Q: The target is a response regulator receiver domain protein from Microvirga lotononidis, a member of a family of bacterial signalling proteins. Its sequence: MGSSLPCNVLIVEDEVMISMLIHDMLHEQGCGIVGPVTSLDQALLLATQSAIDVALLDINVGGSSIYPVADMLRSRNIPFVFYSGHDSNILPSRFQDTLMLRKPFSRQDLVAKLDEALGVER
The binder is a nanobody of 118 residues, numbered sequentially along the chain. Its starting sequence: QVQLVQSGGGLVQAGGSLRLSCAASVRNVRIFRRGWYRQAPGKQRELVADISGNGNANYADSGKGRFTISRDNAKNTVYLQMNRLKPEDTAVYYCHAFSLDKDLPNAWGQGTQVTVSS

Folding the sequences together gives this model.
Amino acid sequence: MGSSLPCNVLIVEDEVMISMLIHDMLHEQGCGIVGPVTSLDQALLLATQSAIDVALLDINVGGSSIYPVADMLRSRNIPFVFYSGHDSNILPSRFQDTLMLRKPFSRQDLVAKLDEALGVER
Amino acid sequence: QVQLVQSGGGLVQAGGSLRLSCAASVRNVRIFRRGWYRQAPGKQRELVADISGNGNANYADSGKGRFTISRDNAKNTVYLQMNRLKPEDTAVYYCHAFSLDKDLPNAWGQGTQVTVSS
Repeated sequence: MGSSLPCNVLIVEDEVMISMLIHDMLHEQGCGIVGPVTSLDQALLLATQSAIDVALLDINVGGSSIYPVADMLRSRNIPFVFYSGHDSNILPSRFQDTLMLRKPFSRQDLVAKLDEALGVER
Repeated sequence: QVQLVQSGGGLVQAGGSLRLSCAASVRNVRIFRRGWYRQAPGKQRELVADISGNGNANYADSGKGRFTISRDNAKNTVYLQMNRLKPEDTAVYYCHAFSLDKDLPNAWGQGTQVTVSS
């Protein structure tokens, strides 16, 4: 019989304190954590090679835009949520309908948004 | 809890087709992925295909191009359409649900035999 595996979440966030809070929130949910990573290069490496069920992507990481990572995840059919303090209207058109988690958010907001991204049945 | 009830399966000639169905009853559990596994005698259970709640599908190489996983959210049912069946596809097929809840085991259907004669 196959065993239970955690839902693996990629975290891309360059602010250490926010990254730790997200990590702790997701760990309490029983998720597996991929990352967290703070640079575009490391995020792209993980997005290319790692087992990931859903990703939480800071729109700007280390001064670079996250969109190459989002494109890689899309090519792998991996859902993702953009994380930002900005309105979604600054996104490229190919990402205008992408789920957005805005600052400030609660633990409940994070979980609800990730559940939405995953298409959770309940 | 999650209950998974399978239907479909049976005996078919090589080159034929079958559609497996797996209806779910979900209560107080967060299911993020549904899938199909198979187990031939003396072999380990192996992934055939899985599908996210959003309909994003993944396929193992053994059935890629021949098998299609799909879902009907209104009926809480996941399907595996198997075309161009080969004797090597003979196995017990199990549907599966992956839970987000860390303290709950994944759920399995009861299994259905698929036998492909040459």
How does this starting design sit?

A: All three CDRs touch the target. In CDR1, R30 and R34 form salt bridges with the target's D115 and E121, R33 forms one with D53, and F32 lies against C7, D53 and L118. In CDR2, G53 shares a backbone-to-backbone H-bond with L118, while N54 and N56 reach A117 and N77. In CDR3, L100 covers C7 and L118. Every structure and every binding effect described here is a computer prediction, not a measurement.

Q: Trial 1 makes F32Y and R33F, side by side in CDR1. What do they replace?

A: F32 rests on the target's C7, D53 and L118, and R33 pairs with D53. The double mutant is predicted to bind far worse, so the parent sequence stays. The model finds no reliable placement for it. Losing the positive charge opposite D53 may contribute, but the two mutations aren't separated.

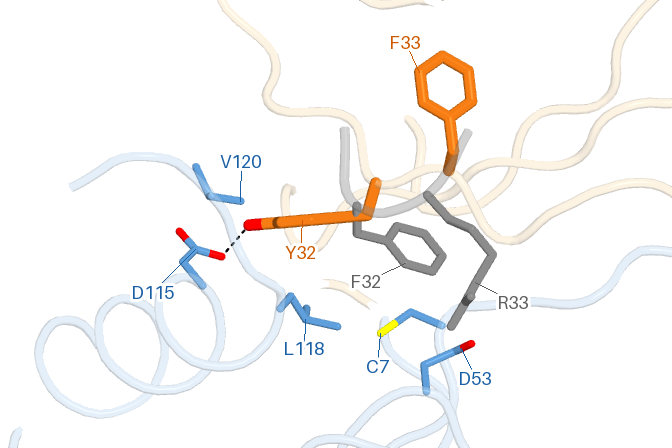
F32Y and R33F near the target's C7, D53 and L118, with the old side chains in gray, the new ones in orange and the target's residues in blue. The close-ups each come from a single predicted structure, whose polar contacts are dashed; the discussion ignores those that don't recur across predictions.

Q: Trial 2 makes V29A in CDR1 and G53A in CDR2. What is there beforehand?

A: V29 only grazes the target's E121 and R122, while G53 holds its backbone H-bond with L118. The pair is predicted to bind far worse, and the parent sequence is kept. No dependable docked arrangement remains. Perhaps even a methyl group is too much at 53, where backbone meets backbone, though V29A could share the blame.

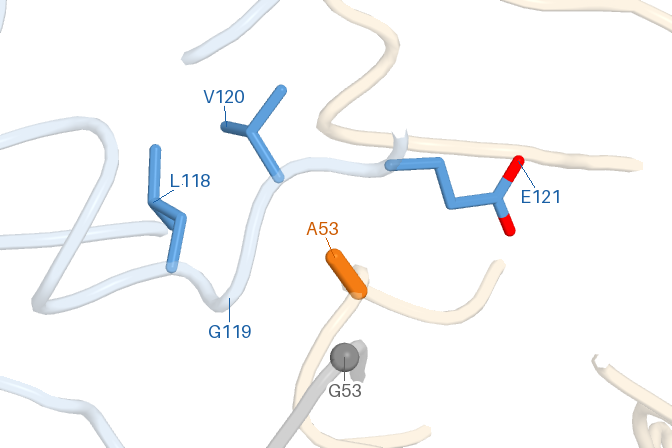
G53A beside the target's L118, G119, V120 and E121.

Q: Trial 3 makes F32L in CDR1 and L100I in CDR3. What do those residues do?

A: Both are greasy contacts: F32 with the target's C7, D53 and L118, L100 with C7 and L118. Together the mutations are predicted to bind much worse, and neither is adopted. The predicted complex loses its definition. Leucine is greasy too, so the loss of the flat aromatic ring is one possible reason.

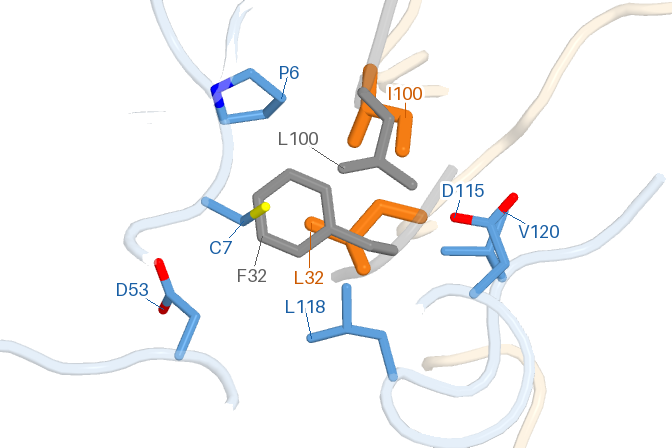
F32L and L100I around the target's C7, D53, L118 and V120.

Q: Trial 4 makes F98R and again L100I, both in CDR3. What do the old residues touch?

A: F98 has no steady contact with the target; L100 covers C7 and L118. This pair is predicted to bind better, and both mutations become part of the parent sequence. R98 forms a salt bridge with the target's D53 and an H-bond to the backbone of P6. I100 keeps C7 but not L118, and R33 gives up its own bridge to D53. The likely gain is a positive charge well placed against D53, from a position that was idle.

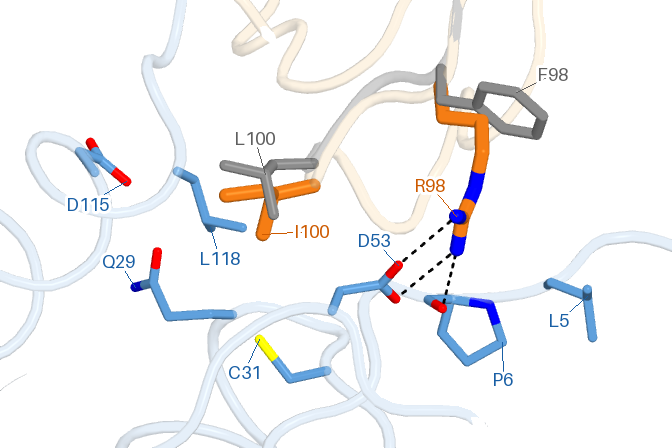
F98R and L100I near the target's P6, D53 and L118.

Q: Trial 5 makes R30K in CDR1 and I100L in CDR3. What is the starting point?

A: R30 pairs with the target's D115, H-bonds to Q29 and lies against V120, but also sits close to the like-charged R122. I100 touches C7. The outcome is again predicted to bind better, and both mutations are carried forward. K30 keeps the D115 bridge and the V120 contact, while L100 regains L118. Easing the repulsion from R122 may help, though the two effects can't be told apart.

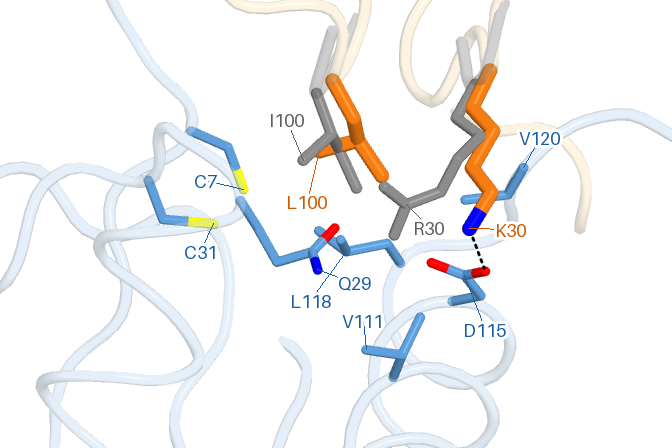
R30K and I100L near the target's C7, D115, L118 and V120.

Q: Trial 6 makes L100G and P105R, both in CDR3. What do they replace?

A: L100 covers the target's C7 and L118, and P105 lies against S4. The pair is predicted to bind far worse and is dropped, with no trustworthy pose left. Glycine has no side chain to cover C7 and L118, a plausible cause, but P105R isn't tested alone.

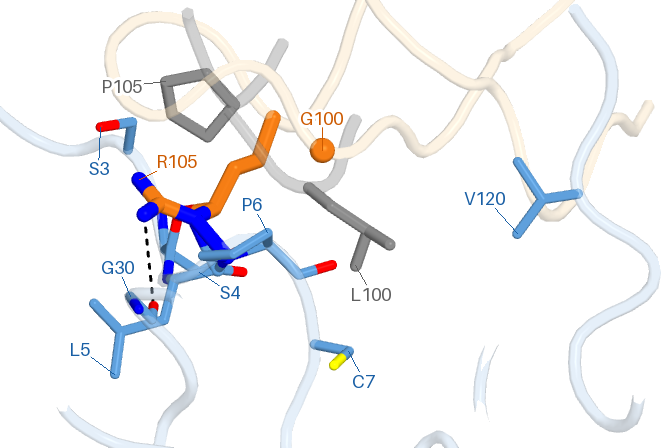
L100G and P105R near the target's S4, C7 and G30.

Q: Trial 7 makes F32H in CDR1 and N58F in CDR2. What are their roles?

A: F32 now touches the target's V120 as well as C7, D53 and L118, and N58 H-bonds to N77. The double mutant is predicted to bind far worse, leaving the parent sequence as it is. The model can't settle how it docks. Phenylalanine can't replace the side-chain H-bond to N77, which may be part of the cost.

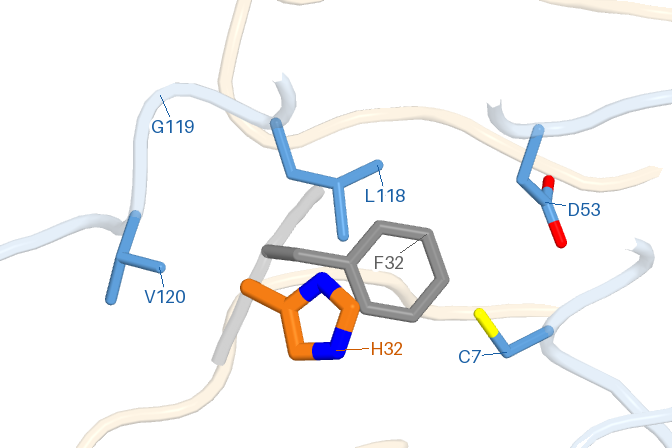
F32H near the target's C7, D53, L118 and V120.

Q: Trial 8 makes F32G in CDR1 and G53L in CDR2. What is at stake?

A: F32 has the same four target neighbors, and G53 now shares its backbone H-bond with G119. The result is predicted to bind much worse and isn't kept; the docked arrangement becomes uncertain. One mutation strips away a large greasy surface and the other adds bulk in a close spot, so either could be responsible.

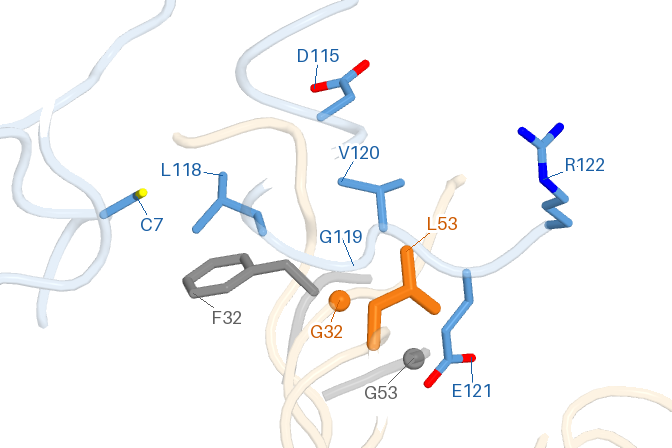
F32G and G53L, laid onto the earlier design's pose, near the target's C7, L118 and G119.

Q: Trial 9 makes N54Q in CDR2 and R98L in CDR3. What do the old residues hold?

A: N54 makes only light contact with the target's stretch from E116 to G119. R98 holds D53 and the backbone of P6. The pair is predicted to bind far worse, so R98 and N54 remain. No firm pose survives. Leucine can't form a salt bridge with D53, which probably matters, although N54Q changes at the same time.

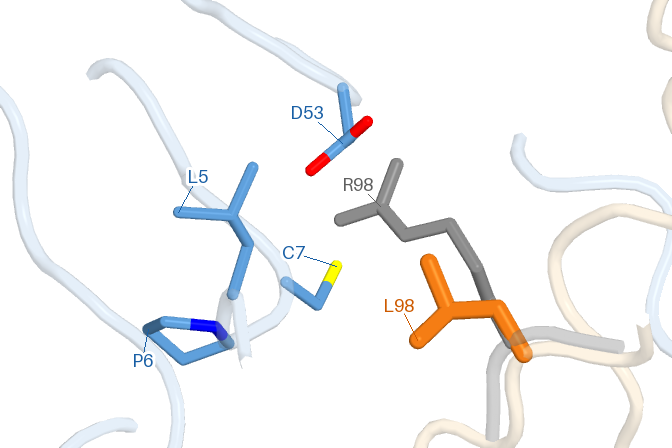
R98L, laid onto the earlier design's pose, near the target's P6 and D53.

Q: Trial 10 makes R34N in CDR1 and N56H in CDR2. What do they start from?

A: R34 forms a salt bridge with the target's E121, and N56 H-bonds to N77. This version is predicted to bind far worse and is set aside. Here the new contacts can be read: N34 has no steady partner, H56 touches N77 without the H-bond, and the neighboring I31 loses its contacts with E121. The missing positive charge opposite E121 is the likeliest reason.

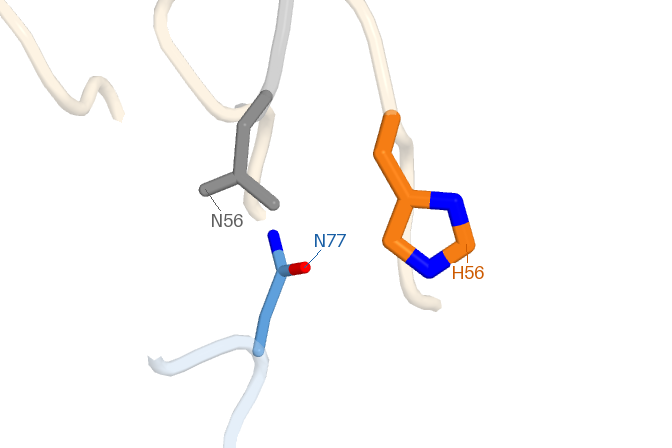
N56H beside the target's N77.

Q: Trial 11 makes R98G and L100T in CDR3. What do they remove?

A: R98 supplies the bridge to the target's D53 and the H-bond to P6's backbone; L100 covers C7 and L118. The combination is predicted to bind far worse, and the parent sequence stands. The model gives no clear placement. Charge and greasy surface are both cut, so the loss can't be assigned to one mutation.

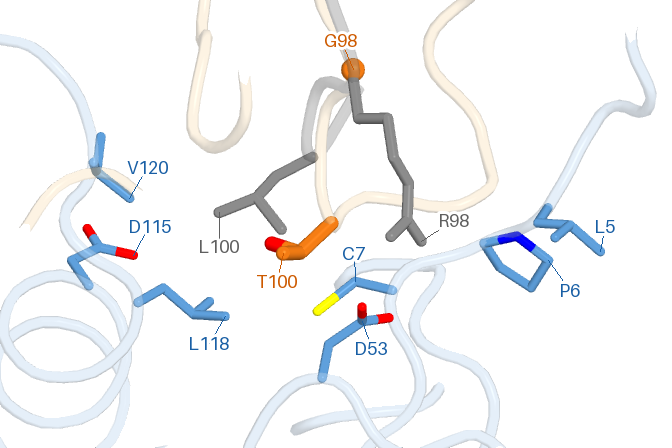
R98G and L100T, laid onto the earlier design's pose, near the target's P6, C7, D53 and L118.

Q: Trial 12 makes S52Y and G53D, neighbors in CDR2. What lies beneath them?

A: S52 brushes the target's L118 and G119, and G53 shares the backbone H-bond with G119. The pair is predicted to bind far worse and is rejected, its pose no longer reliable. Both new side chains are larger, so crowding is a reasonable guess.

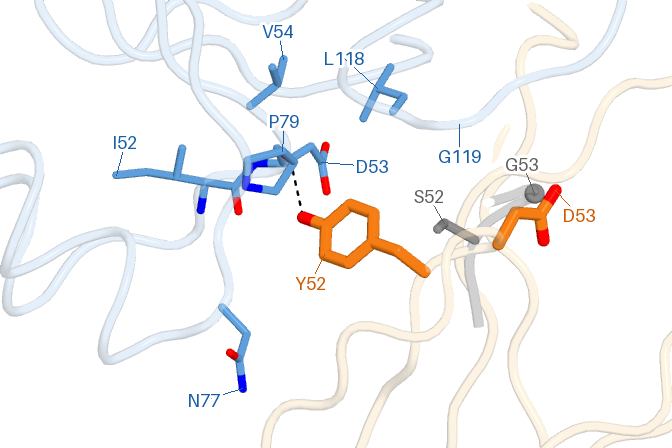
S52Y and G53D near the target's L118 and G119.

Q: Trial 13 makes N54G in CDR2 and K102D in CDR3. What do those residues touch?

A: N54 lightly touches the target from E116 to G119, and K102 rests on G30. The double mutant is predicted to bind much worse, so neither mutation is retained. The predicted complex falls apart as a defined pose. The contacts lost are too modest to explain so large a drop.

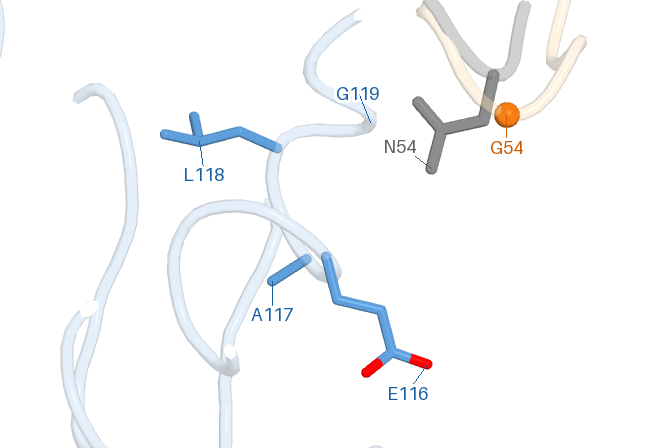
N54G near the target's E116, A117, L118 and G119.

Q: Trial 14 makes F32R in CDR1 and N54L in CDR2. What is there before?

A: F32 lies among the target's C7, D53, L118 and V120, with N54 still in light contact with E116 to G119. The outcome is predicted to bind far worse, and the parent sequence holds. No convincing pose emerges. A charged side chain suits the greasy C7, L118 and V120 poorly, even with D53 nearby, but N54L may also contribute.

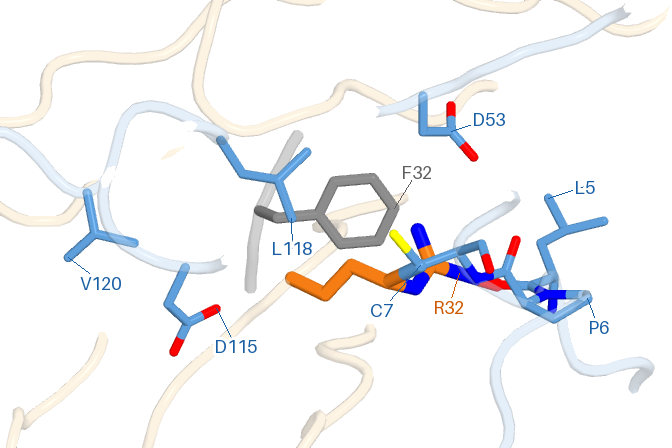
F32R near the target's C7, D53, L118 and V120.

Q: Trial 15 makes S99V and L100I, adjacent in CDR3. What do they replace?

A: S99 has no steady target contact, and L100 covers C7 and L118. This pair is predicted to bind better, and both mutations join the parent sequence. V99 just reaches C7, I100 touches C7 and Q29, and N106 gains an H-bond to the backbone of L5, while K102 loses G30. Slightly more greasy surface near C7 may help, but the contacts don't settle which change matters.

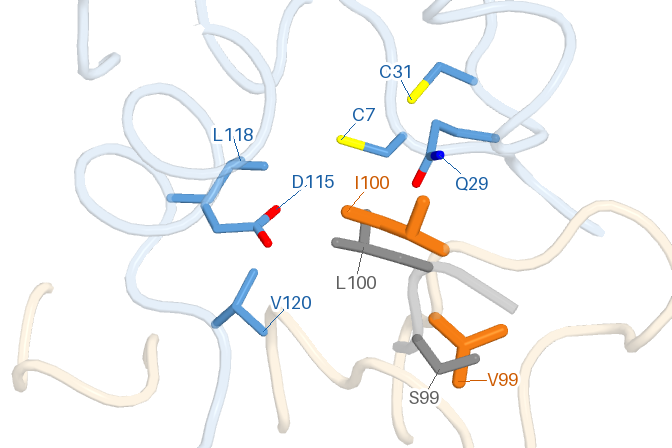
S99V and L100I near the target's C7, Q29 and L118.

Q: Trial 16 makes F32P in CDR1 and I100T in CDR3. What do they disturb?

A: F32 touches the target's C7, D53 and L118, and I100 touches C7 and Q29. The pair is predicted to bind far worse and isn't adopted; the model loses a dependable pose. Both mutations trim greasy surface around C7, a likely but unseparated cause.

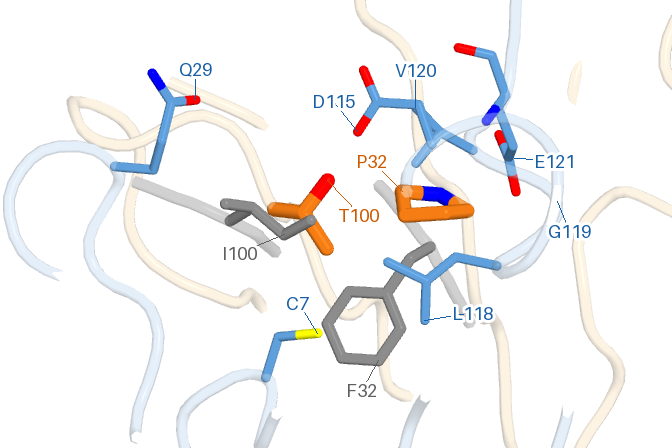
F32P and I100T, laid onto the earlier design's pose, near the target's C7, Q29 and L118.

Q: Which sequence ends up best?

A: The one from trial 15, which carries R30K, F98R, S99V and L100I and is predicted to bind far better than the starting design. Its sequence: QVQLVQSGGGLVQAGGSLRLSCAASVRNVKIFRRGWYRQAPGKQRELVADISGNGNANYADSGKGRFTISRDNAKNTVYLQMNRLKPEDTAVYYCHARVIDKDLPNAWGQGTQVTVSS

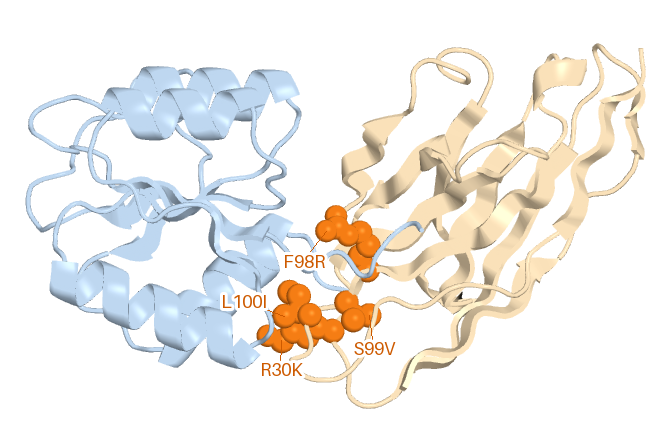
The whole final complex, with the target in pale blue, the binder in pale orange and the side chains that differ from the start as orange spheres.

Q: So what does this target want from a binder?

A: The predictions favor positive charges matched to its acidic residues: lysine at 30 for D115, arginine at 34 for E121, and arginine at 98 for D53. They favor keeping phenylalanine at 32, by C7 and L118; tyrosine, leucine, histidine, glycine, arginine and proline all fail there, though always alongside a second mutation. Position 100 wants a branched greasy side chain. Leucine and isoleucine each appear in improved designs, while glycine and threonine appear only in failures.

In CDR2, glycine at 53 looks worth keeping for its close backbone contact, since alanine, leucine and aspartate all fail in pairs. Asparagines at 56 and 58 suit N77, and the one at 54 is best left alone, though its own share is never isolated. What to avoid, then, is removing the charges that face D53 and E121, shrinking the greasy contacts around C7, or adding bulk at 53.